Side-chain replacements in an antibody Fv against GrpE

The target was the nucleotide exchange factor GrpE from Actinomycetes, possibly a single domain of it.

Target sequence: MEPHLAGTERRLLSELTRLDLDTETLVETLVEALDRLDLLDRHLDAGARETSEVRAITAQLSSALAAHGAVELIGARGERAAPDTHHVVDVTDAAGLEADTVVKVVKRGVRYRGTQLRPAAVVVSSGKGAQA

Starting Fv, numbered sequentially along each chain: VH: EVKLVESGGGLVQPGGSLKLSCATSGFSISDRFMYWVRQNSEKRLEWVAFINHDGSKKFYADIVKGRFTISRDNAKNTLYLQMSRLKSEDTAMYYCTRRHFNTDPDDEEDKDSEDWGQGTLVTVSA VL: DIQMTQTTSSLSASLGDRVTISCRASQDIYDFLNWYQQKPDGTVKLLIFYANIFASGVPSRFSGSGSGTDYSLTISNLEQEDIATYFCQQVNKYPQTFGGGTKLEIL

Structure prediction before any mutation:
């Protein structure tokens, strides 16, 4: 191996590592923006025009993050909570829903390249209504 | 209006027992997680105990494990803390708390919250 | 058990200042951190849950940040009513331990 070729390989590997860390930082920044949009949605009136715009931006951002391929967003109404990906923070009696069905996402979970940055914080059904 | 009212505190000698009650109104403790927290004379907050909605899961701080028992009576809308083999370190103001997250998007008056009672004082002194 | 450390136990500042209160966990708590305000009369109020979600009625001058093991509460433009002791609490694992508190005084 030529010495200048080995040095070039080290420099290229260093640049690829830096770009990967920059990408991770960008993902974390965009996840923070998504969290702020979720916070806004909690405080807006359901019928306001601003609410539909916030939800449209949220959907666009969450879709873009999910389509990235390295990012998994955790937490959707109707999914079953799992212990390794969800933190159940409250329970409610939701009619017709089986136990451990997500009824509210308090904070989204995030995985990046298989590493969990955080689990989802969720409220789940108790399952009482489903047993009728 | 959500209310939590603790009672049953008092002066007790080391080794003694007390049972604290937390009477709740403005919500049903059925299908709710409930907690006990205490604040000692040095103003340190200490998490004490947790009970899930049907009482099937309970967790305790290590320093009270084996001596305290959390329980609930959903029909009476009341949370309890049975304390035994009390030590001077257990001297504190004891609070019951609930953590609540609104799941009805149409109910704008139902806010995400954590509600605390006024506390009941337990003093363990010879 | 997860230890929560607030290294600054007491802090003095002037009206209008910006202050930052730190909280460190002994292991990753995945943003499962609450901040509380205890007024001098003993009343405890949740300010922030899960690192950055505001409780109802909390003034916009309060903000929460951090991730992993290191978290902060920032109060900008301090007002007289902000005289209080501030506690962090991890809510990731039982027992849900508290930090030792940071007492804020305004000169």
């Amino acid at each position: 191996m030529e010495p200048h070729l080995a040095g070039t390989e080290r420099r290229l590997l260093s640049e690829l590592t830096r770009l990967d860390l920059d990408t991770e930082t960008l993902v974390e920044t965009l996840v923070e923006a998504l969290d702020r949009l979720d916070l806004l949605d909690r405080h807006l009136d359901a019928g306001a025009r601003e609410t539909s715009e916030v939800r449209a931006i949220t959907a666009q951002l969450s879709s873009a993050l999910a389509a990235h391929g390295a990012v998994e967003l955790i937490g959707a109404r109707g999914e079953r909570a799992a212990p390794d990906t969800h933190h159940v923070v409250d329970v409610t009696d939701a009619a017709g829903l089986e136990a451990d069905t997500v009824v509210k996402v308090v904070k989204r979970g995030v995985r990046y390249r298989g590493t969990q940055l955080r689990p989802a914080a969720v409220v789940v059904s108790s399952g009482k209504g489903a047993q009728a | 209006e959500v209310k939590l009212v603790e009672s049953g505190g008092g002066l007790v000698q080391p080794g003694g027992s007390l049972k604290l009650s937390c009477a709740t109104s403005g919500f049903s403790i059925s299908d709710r997680f409930m907690y006990w927290v205490r604040q000692n004379s040095e103003k340190r907050l200490e998490w004490v105990a947790f009970i899930n909605h049907d009482g099937s899961k309970k967790f305790y701080a290590d320093i009270v494990k084996g001596r305290f028992t959390i329980s609930r009576d959903n029909a009476k809308n009341t949370l309890y803390l049975q304390m035994s083999r009390l030590k001077s370190e257990d001297t504190a103001m004891y609070y019951c708390t609930r953590r609540h997250f609104n799941t009805d998007p149409d109910d704008e008056e139902d806010k995400d919250s954590e509600d605390w009672g006024q506390g009941t004082l337990v003093t363990v002194s010879a | 058990d997860i230890q929560m450390t607030q290294t600054t136990s007491s802090l003095s500042a002037s009206l209008g200042d910006r202050v930052t209160i730190s909280c460190r966990a002994s292991q990753d708590i995945y943003d499962f951190l609450n901040w509380y305000q205890q007024k001098p009369d003993g009343t405890v109020k949740l300010l922030i849950f899960y690192a950055n979600i505001f409780a109802s009625g909390v003034p916009s001058r309060f903000s929460g940040s951090g991730s992993g093991t290191d978290y902060s509460l920032t109060i900008s433009n301090l007002e007289q009513e902000d005289i209080a002791t501030y506690f962090c609490q991890q809510v990731n694992k039982y027992p849900q331990t508290f930090g030792g508190g940071t007492k804020l005084e305004i000169l």

All structures and binding effects described here were computed, and none was measured.

1. Heavy-chain Phe101 to Val was paired with light-chain Tyr50 to Arg. Phe101 had rested on target Val89, Asp90, Val106 and Val123, and Tyr50 on target Val89, Val106 and Ala121. Predicted affinity fell sharply, and no reliable pose emerged. Removing both rings probably left this largely hydrophobic patch poorly covered.

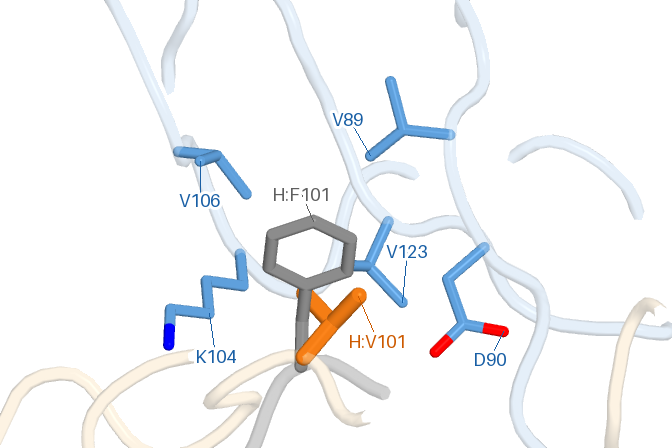
Heavy-chain Phe101 to Val, overlaid on the parent pose near target Val89, Val106 and Val123, with the old side chain gray, the new one orange and target residues blue. These views use one predicted model apiece and draw its polar contacts as dashes; the discussion ignores those that don't recur across predictions.

2. Heavy-chain Phe101, on that same patch, became Ile, and light-chain Tyr30, which lay against target Arg118 and Pro119, also became Ile. The modelled interaction got weaker. Ile30 kept its neighbours, but Ile101 no longer packed against target Asp90, and light-chain Tyr50 lost target Val106. The smaller side chain at 101 may have loosened the surrounding fit.

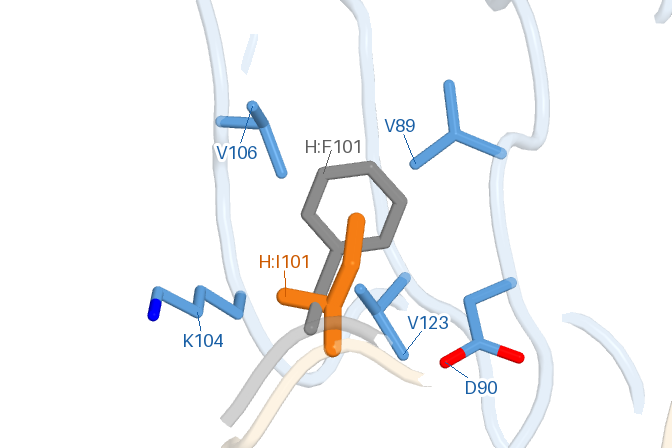
Heavy-chain Phe101 to Ile beside target Val89, Asp90, Val106 and Val123.

3. Heavy-chain Phe33 to Ile came with light-chain Phe49 to Leu. Phe33, in CDR-H1, had covered the target from Val88 to Val91, while framework Phe49 only grazed target Val106. Predicted affinity fell. Ile33 just brushed target Val89 and Asp90, and Leu49 made no lasting contact, suggesting that this extended stretch needed a broad, flat side chain.

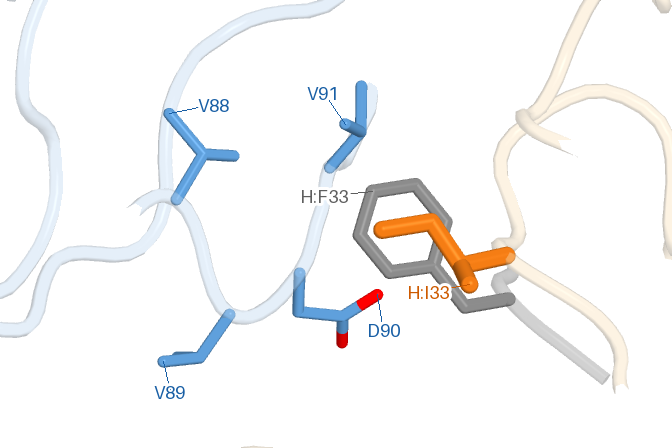
Heavy-chain Phe33 to Ile along target Val88 to Val91.

4. The replacements were heavy-chain Asn102 to Phe and light-chain Asn52 to Arg. Asn102 had made a backbone hydrogen bond with target Lys104, and Asn52 a hydrogen bond with target Lys107. The result was a weaker modelled interaction. Phe102 lay against target Arg42, and Arg52 formed a salt bridge with target Asp35 but sat near target Lys107 and Arg118. Repulsion and the missing hydrogen bonds may have outweighed the gains.

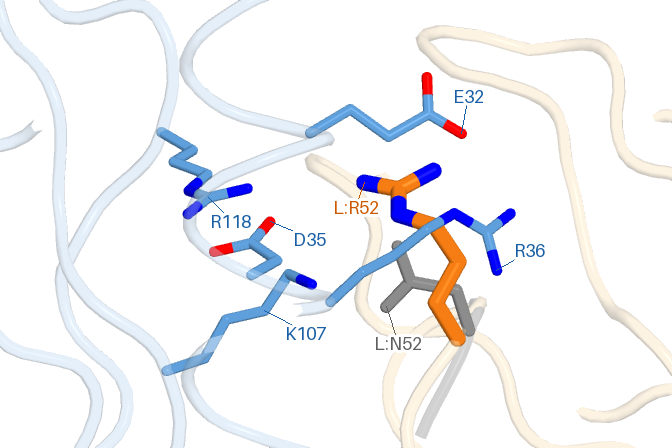
Light-chain Asn52 to Arg among target Glu32, Asp35, Lys107 and Arg118.

5. Heavy-chain Asp31 to Gln accompanied heavy-chain Phe33 to Arg. Asp31 had paired with target Lys128 despite the nearby negative charge of target Asp93, and Phe33 had spanned target Val88 to Val91. Predicted affinity dropped. Gln31 lost the salt bridge, while Arg33 gained one with target Asp90 but gave up the valines. Charge pairing seemed a poor substitute for the ring's coverage.

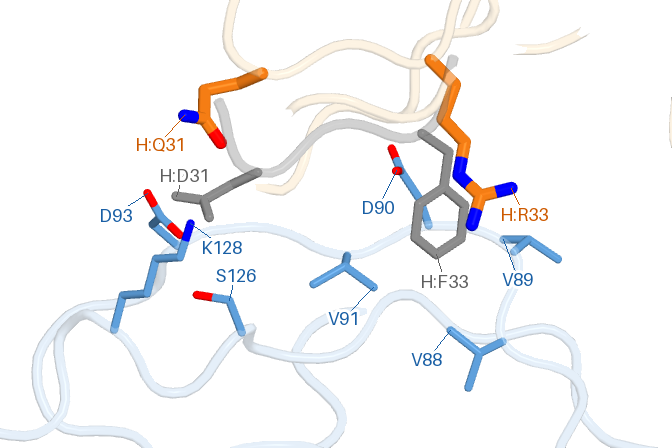
Heavy-chain Phe33 to Arg and Asp31 to Gln near target Val89, Asp90, Asp93 and Lys128.

6. This variant combined heavy-chain Phe101 to Trp, heavy-chain Asp112 to Ser and light-chain Asn52 to Ser. Phe101 had occupied the valine patch, Asp112 had formed a salt bridge with target Lys104, and Asn52 had bonded to target Lys107. The modelled interaction got much weaker. Trp101 retained the packing but lost a backbone hydrogen bond with target Asp90, and neither serine kept its lysine bond. These polar losses probably added up.

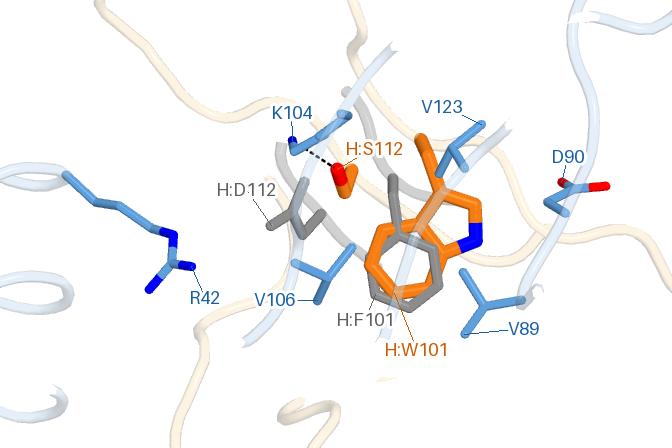
Heavy-chain Phe101 to Trp and Asp112 to Ser near target Asp90, Lys104 and Val106.

7. Heavy-chain Asp31 to Ser and Thr103 to Val were joined by light-chain Asp31 to Gly. The heavy-chain aspartate had paired with target Lys128 and the light-chain one with target Lys107 and Arg118, while Thr103 touched target Val103, Lys104 and Val123. Predicted affinity stayed about level, and the parent sequence was retained. Ser31 and Gly31 made only glancing contacts, while Val103 kept threonine's neighbours and added target Thr92. Either the salt bridges mattered little, or extra packing and less repulsion from target Asp93 offset their loss.

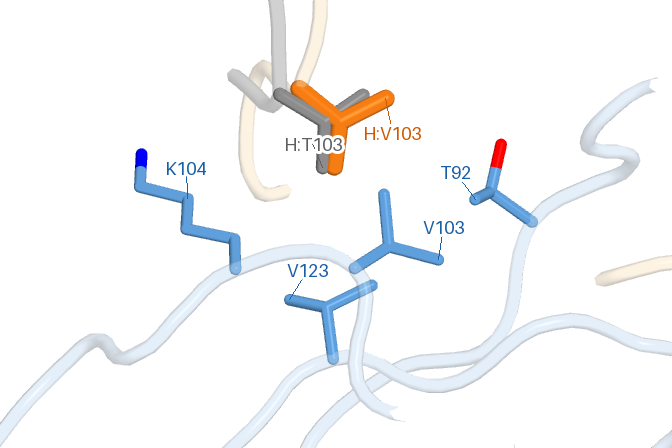
Heavy-chain Thr103 to Val beside target Thr92, Val103, Lys104 and Val123.

8. Heavy-chain Thr103 and Asp112, both in CDR-H3 and both touching target Lys104, each became Gln. This weakened the modelled interaction. Neither glutamine held a stable contact, heavy-chain Phe101 lost target Val123, and heavy-chain Asn102 lost its backbone bond with target Lys104. The longer, neutral side chains may have unseated the loop.

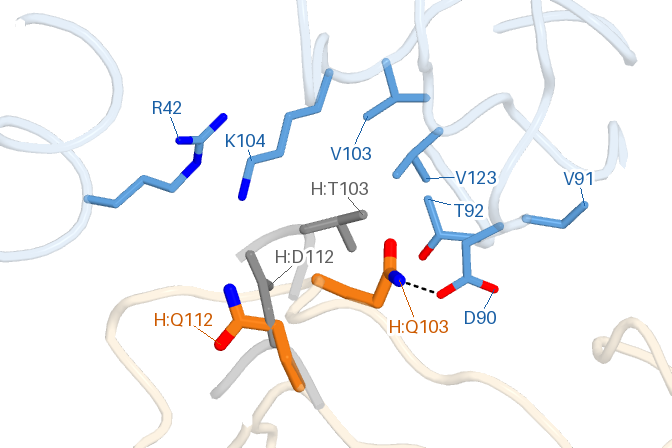
Heavy-chain Thr103 to Gln and Asp112 to Gln near target Val103, Lys104 and Val123.

9. Heavy-chain Asp110 to Trp was tried with light-chain Tyr30 to Lys. Asp110 had no consistent target contact, and Tyr30 had leaned on target Arg118 and Pro119. Predicted affinity rose, and this variant became the parent sequence. Lys30 kept the same neighbours, Trp110 lightly touched target Arg42 and His43, and heavy-chain Phe101 lost its backbone bond with target Asp90. These contacts did not clearly explain the gain.

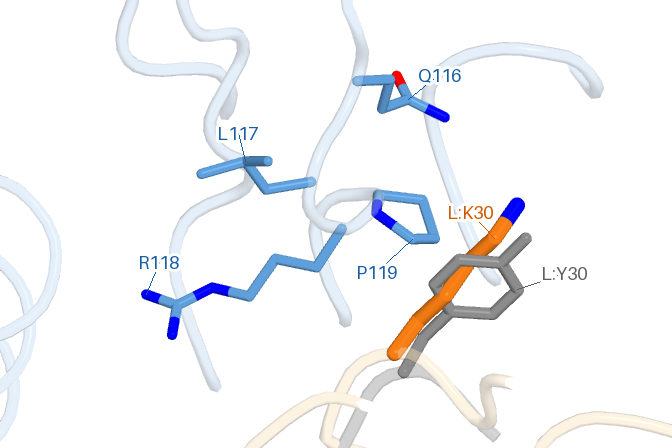
Light-chain Tyr30 to Lys beside target Arg118 and Pro119.

10. Heavy-chain Asp31 to Met and Phe101 to Ile came with light-chain Phe54 to Leu. Asp31 now bonded to the backbone of target Asp93 as well as to target Lys128, Phe101 lay on the valine patch, and Phe54 on target Leu39. Against the new parent sequence, the modelled interaction was weaker. Met31 offered packing without those bonds, Ile101 lost target Val89 and Val106, and Leu54 scarcely reached target Leu39. Reduced hydrophobic coverage was a plausible cause.

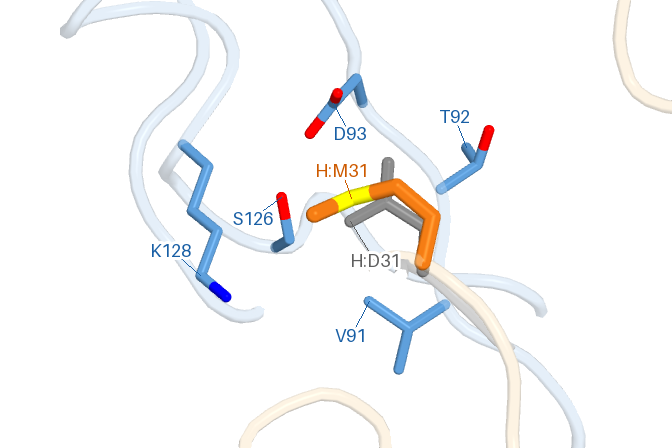
Heavy-chain Asp31 to Met near target Thr92, Asp93, Ser126 and Lys128.

11. Heavy-chain Arg99 to Pro and Asp112 to Trp were combined with light-chain Ile53 to Lys. Arg99 had skimmed target Asp90, Asp112 had paired with target Arg42 and Lys104, and Ile53 had rested on target Val106 and Lys107. Predicted affinity fell steeply, leaving no dependable pose. Removing an acid and adding a lysine probably suited this basic surface badly, and proline may have distorted CDR-H3.

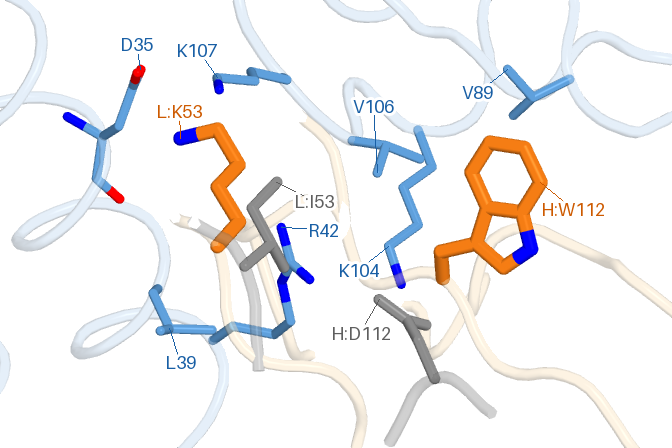
Light-chain Ile53 to Lys and heavy-chain Asp112 to Trp, overlaid on the parent pose near target Arg42, Lys104 and Lys107.

12. The heavy chain received Arg32 to Asn, His53 to Tyr and Phe101 to Met. Arg32 had formed a salt bridge with target Asp90, His53 had touched target Val91, and Phe101 had covered the adjoining valines. The modelled interaction became far weaker. No trustworthy pose was found, perhaps because neighbouring supports along one stretch of the target all changed together.

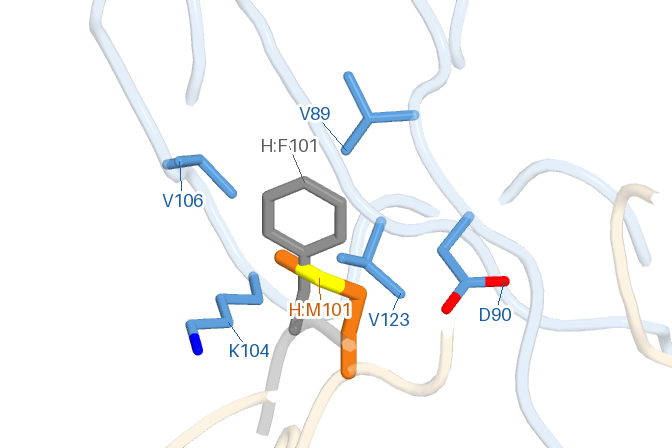
Heavy-chain Phe101 to Met near target Val89, Asp90, Val106 and Val123.

13. Heavy-chain Ser30 to Gly and Phe33 to Val accompanied light-chain Asp31 to Asn. Ser30 had grazed target Lys128, Phe33 had covered target Val88 to Val91, and Asp31 had paired with target Lys107 and Arg118. A large fall in predicted affinity followed, with the pose left uncertain. Shrinking Phe33 was a likely contributor, in line with variants 3 and 5.

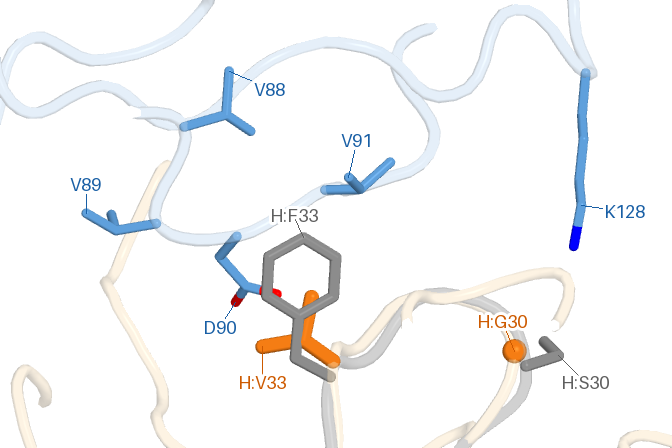
Heavy-chain Phe33 to Val and Ser30 to Gly near target Val88 to Val91 and Lys128.

14. Heavy-chain Asn102 to Asp and Asp112 to Gln were tested with light-chain Tyr50 to Arg. Both heavy-chain residues had bonded to target Lys104, and Tyr50 had combined hydrophobic packing with a backbone bond to target Lys107. The modelled interaction weakened greatly, and no credible pose remained. As in variant 1, arginine at 50 may have been ill suited to valines bordered by a lysine.

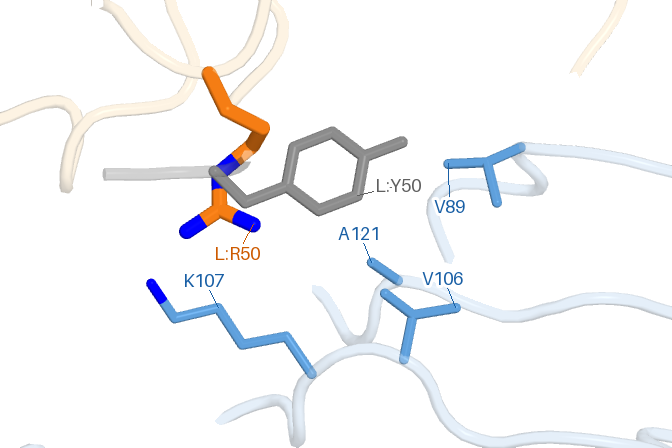
Light-chain Tyr50 to Arg near target Val89, Val106, Lys107 and Ala121.

15. Heavy-chain Arg99 to Thr and Ser113 to Thr came with light-chain Asn92 to Tyr. Arg99 had only brushed target Asp90, Ser113 had no stable contact, and Asn92 had grazed target His87. The modelled interaction got stronger, making this the parent sequence. Thr99 packed against and hydrogen-bonded to target Asp90, Tyr92 made a backbone bond with target His87, and Thr113 stayed clear of the target. Heavy-chain Arg32, Phe33 and Thr103 also gained contacts with target Asp90, although Phe101 lost its own. Compact threonine may have let the loops close around that aspartate, but its share was not isolated.

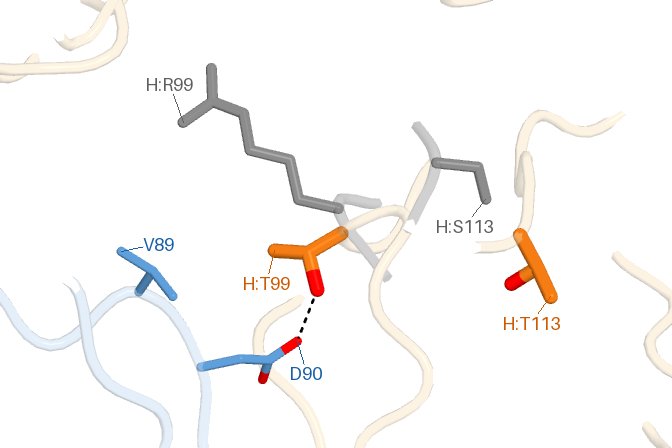
Heavy-chain Arg99 to Thr and Ser113 to Thr, shown with target Val89 and Asp90.

16. The light chain received Asp31 to Asn and Val91 to Thr. Asp31 had formed salt bridges with target Lys107 and Arg118, and Val91 had lightly touched target His87. Predicted affinity fell a long way, and no convincing pose was obtained. Lost charge pairing may have contributed, but variant 7 had tolerated glycine at 31, so the cause remained unclear.

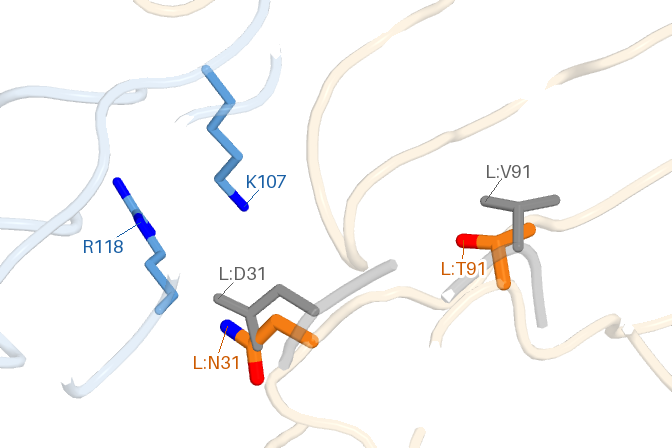
Light-chain Asp31 to Asn and Val91 to Thr, overlaid on the parent pose near target Lys107 and Arg118.

Variant 15 was the best overall, carrying heavy-chain Thr99, Trp110 and Thr113 with light-chain Lys30 and Tyr92. Its predicted affinity was far above the starting design's, with moderate confidence in the modelled interface.

Final sequence: VH: EVKLVESGGGLVQPGGSLKLSCATSGFSISDRFMYWVRQNSEKRLEWVAFINHDGSKKFYADIVKGRFTISRDNAKNTLYLQMSRLKSEDTAMYYCTRTHFNTDPDDEEWKDTEDWGQGTLVTVSA VL: DIQMTQTTSSLSASLGDRVTISCRASQDIKDFLNWYQQKPDGTVKLLIFYANIFASGVPSRFSGSGSGTDYSLTISNLEQEDIATYFCQQVYKYPQTFGGGTKLEIL

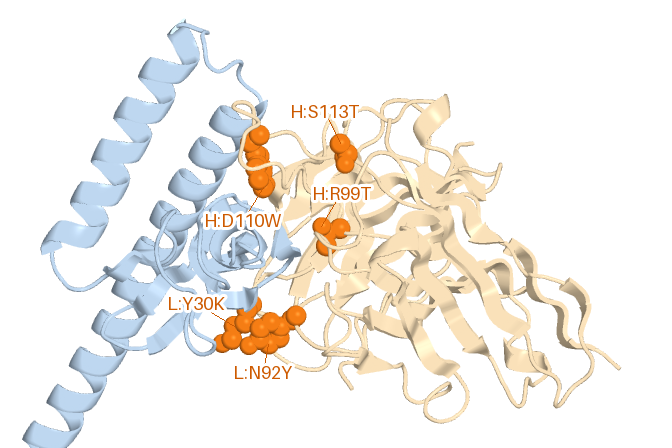
The whole final complex, with the target pale blue, the binder pale orange and side chains that differ from the start as orange spheres.

Although no replacement was tested alone, the predictions favored aromatic coverage of the target's hydrophobic surface: heavy-chain Phe33 along Val88 to Val91, and heavy-chain Phe101 and light-chain Tyr50 over Val89 and Val106. In the final model, light-chain Phe32 also covered target His87, Pro119 and Ala121, and heavy-chain Trp110 reached target Arg42 and Val106. Around target Asp90, the favored arrangement was a salt bridge from heavy-chain Arg32 and a short hydrogen-bonding side chain at heavy-chain 99. The target's Lys104, Lys107 and Arg118 appeared to suit polar or acidic partners such as heavy-chain Asn102 and light-chain Asn52 and Asp31, though that aspartate was dispensable in one combination. The predictions disfavored variants that replaced heavy-chain Phe33, Phe101 or Asp112, or put positive charge at light-chain 50, 52 or 53 beside target Lys107.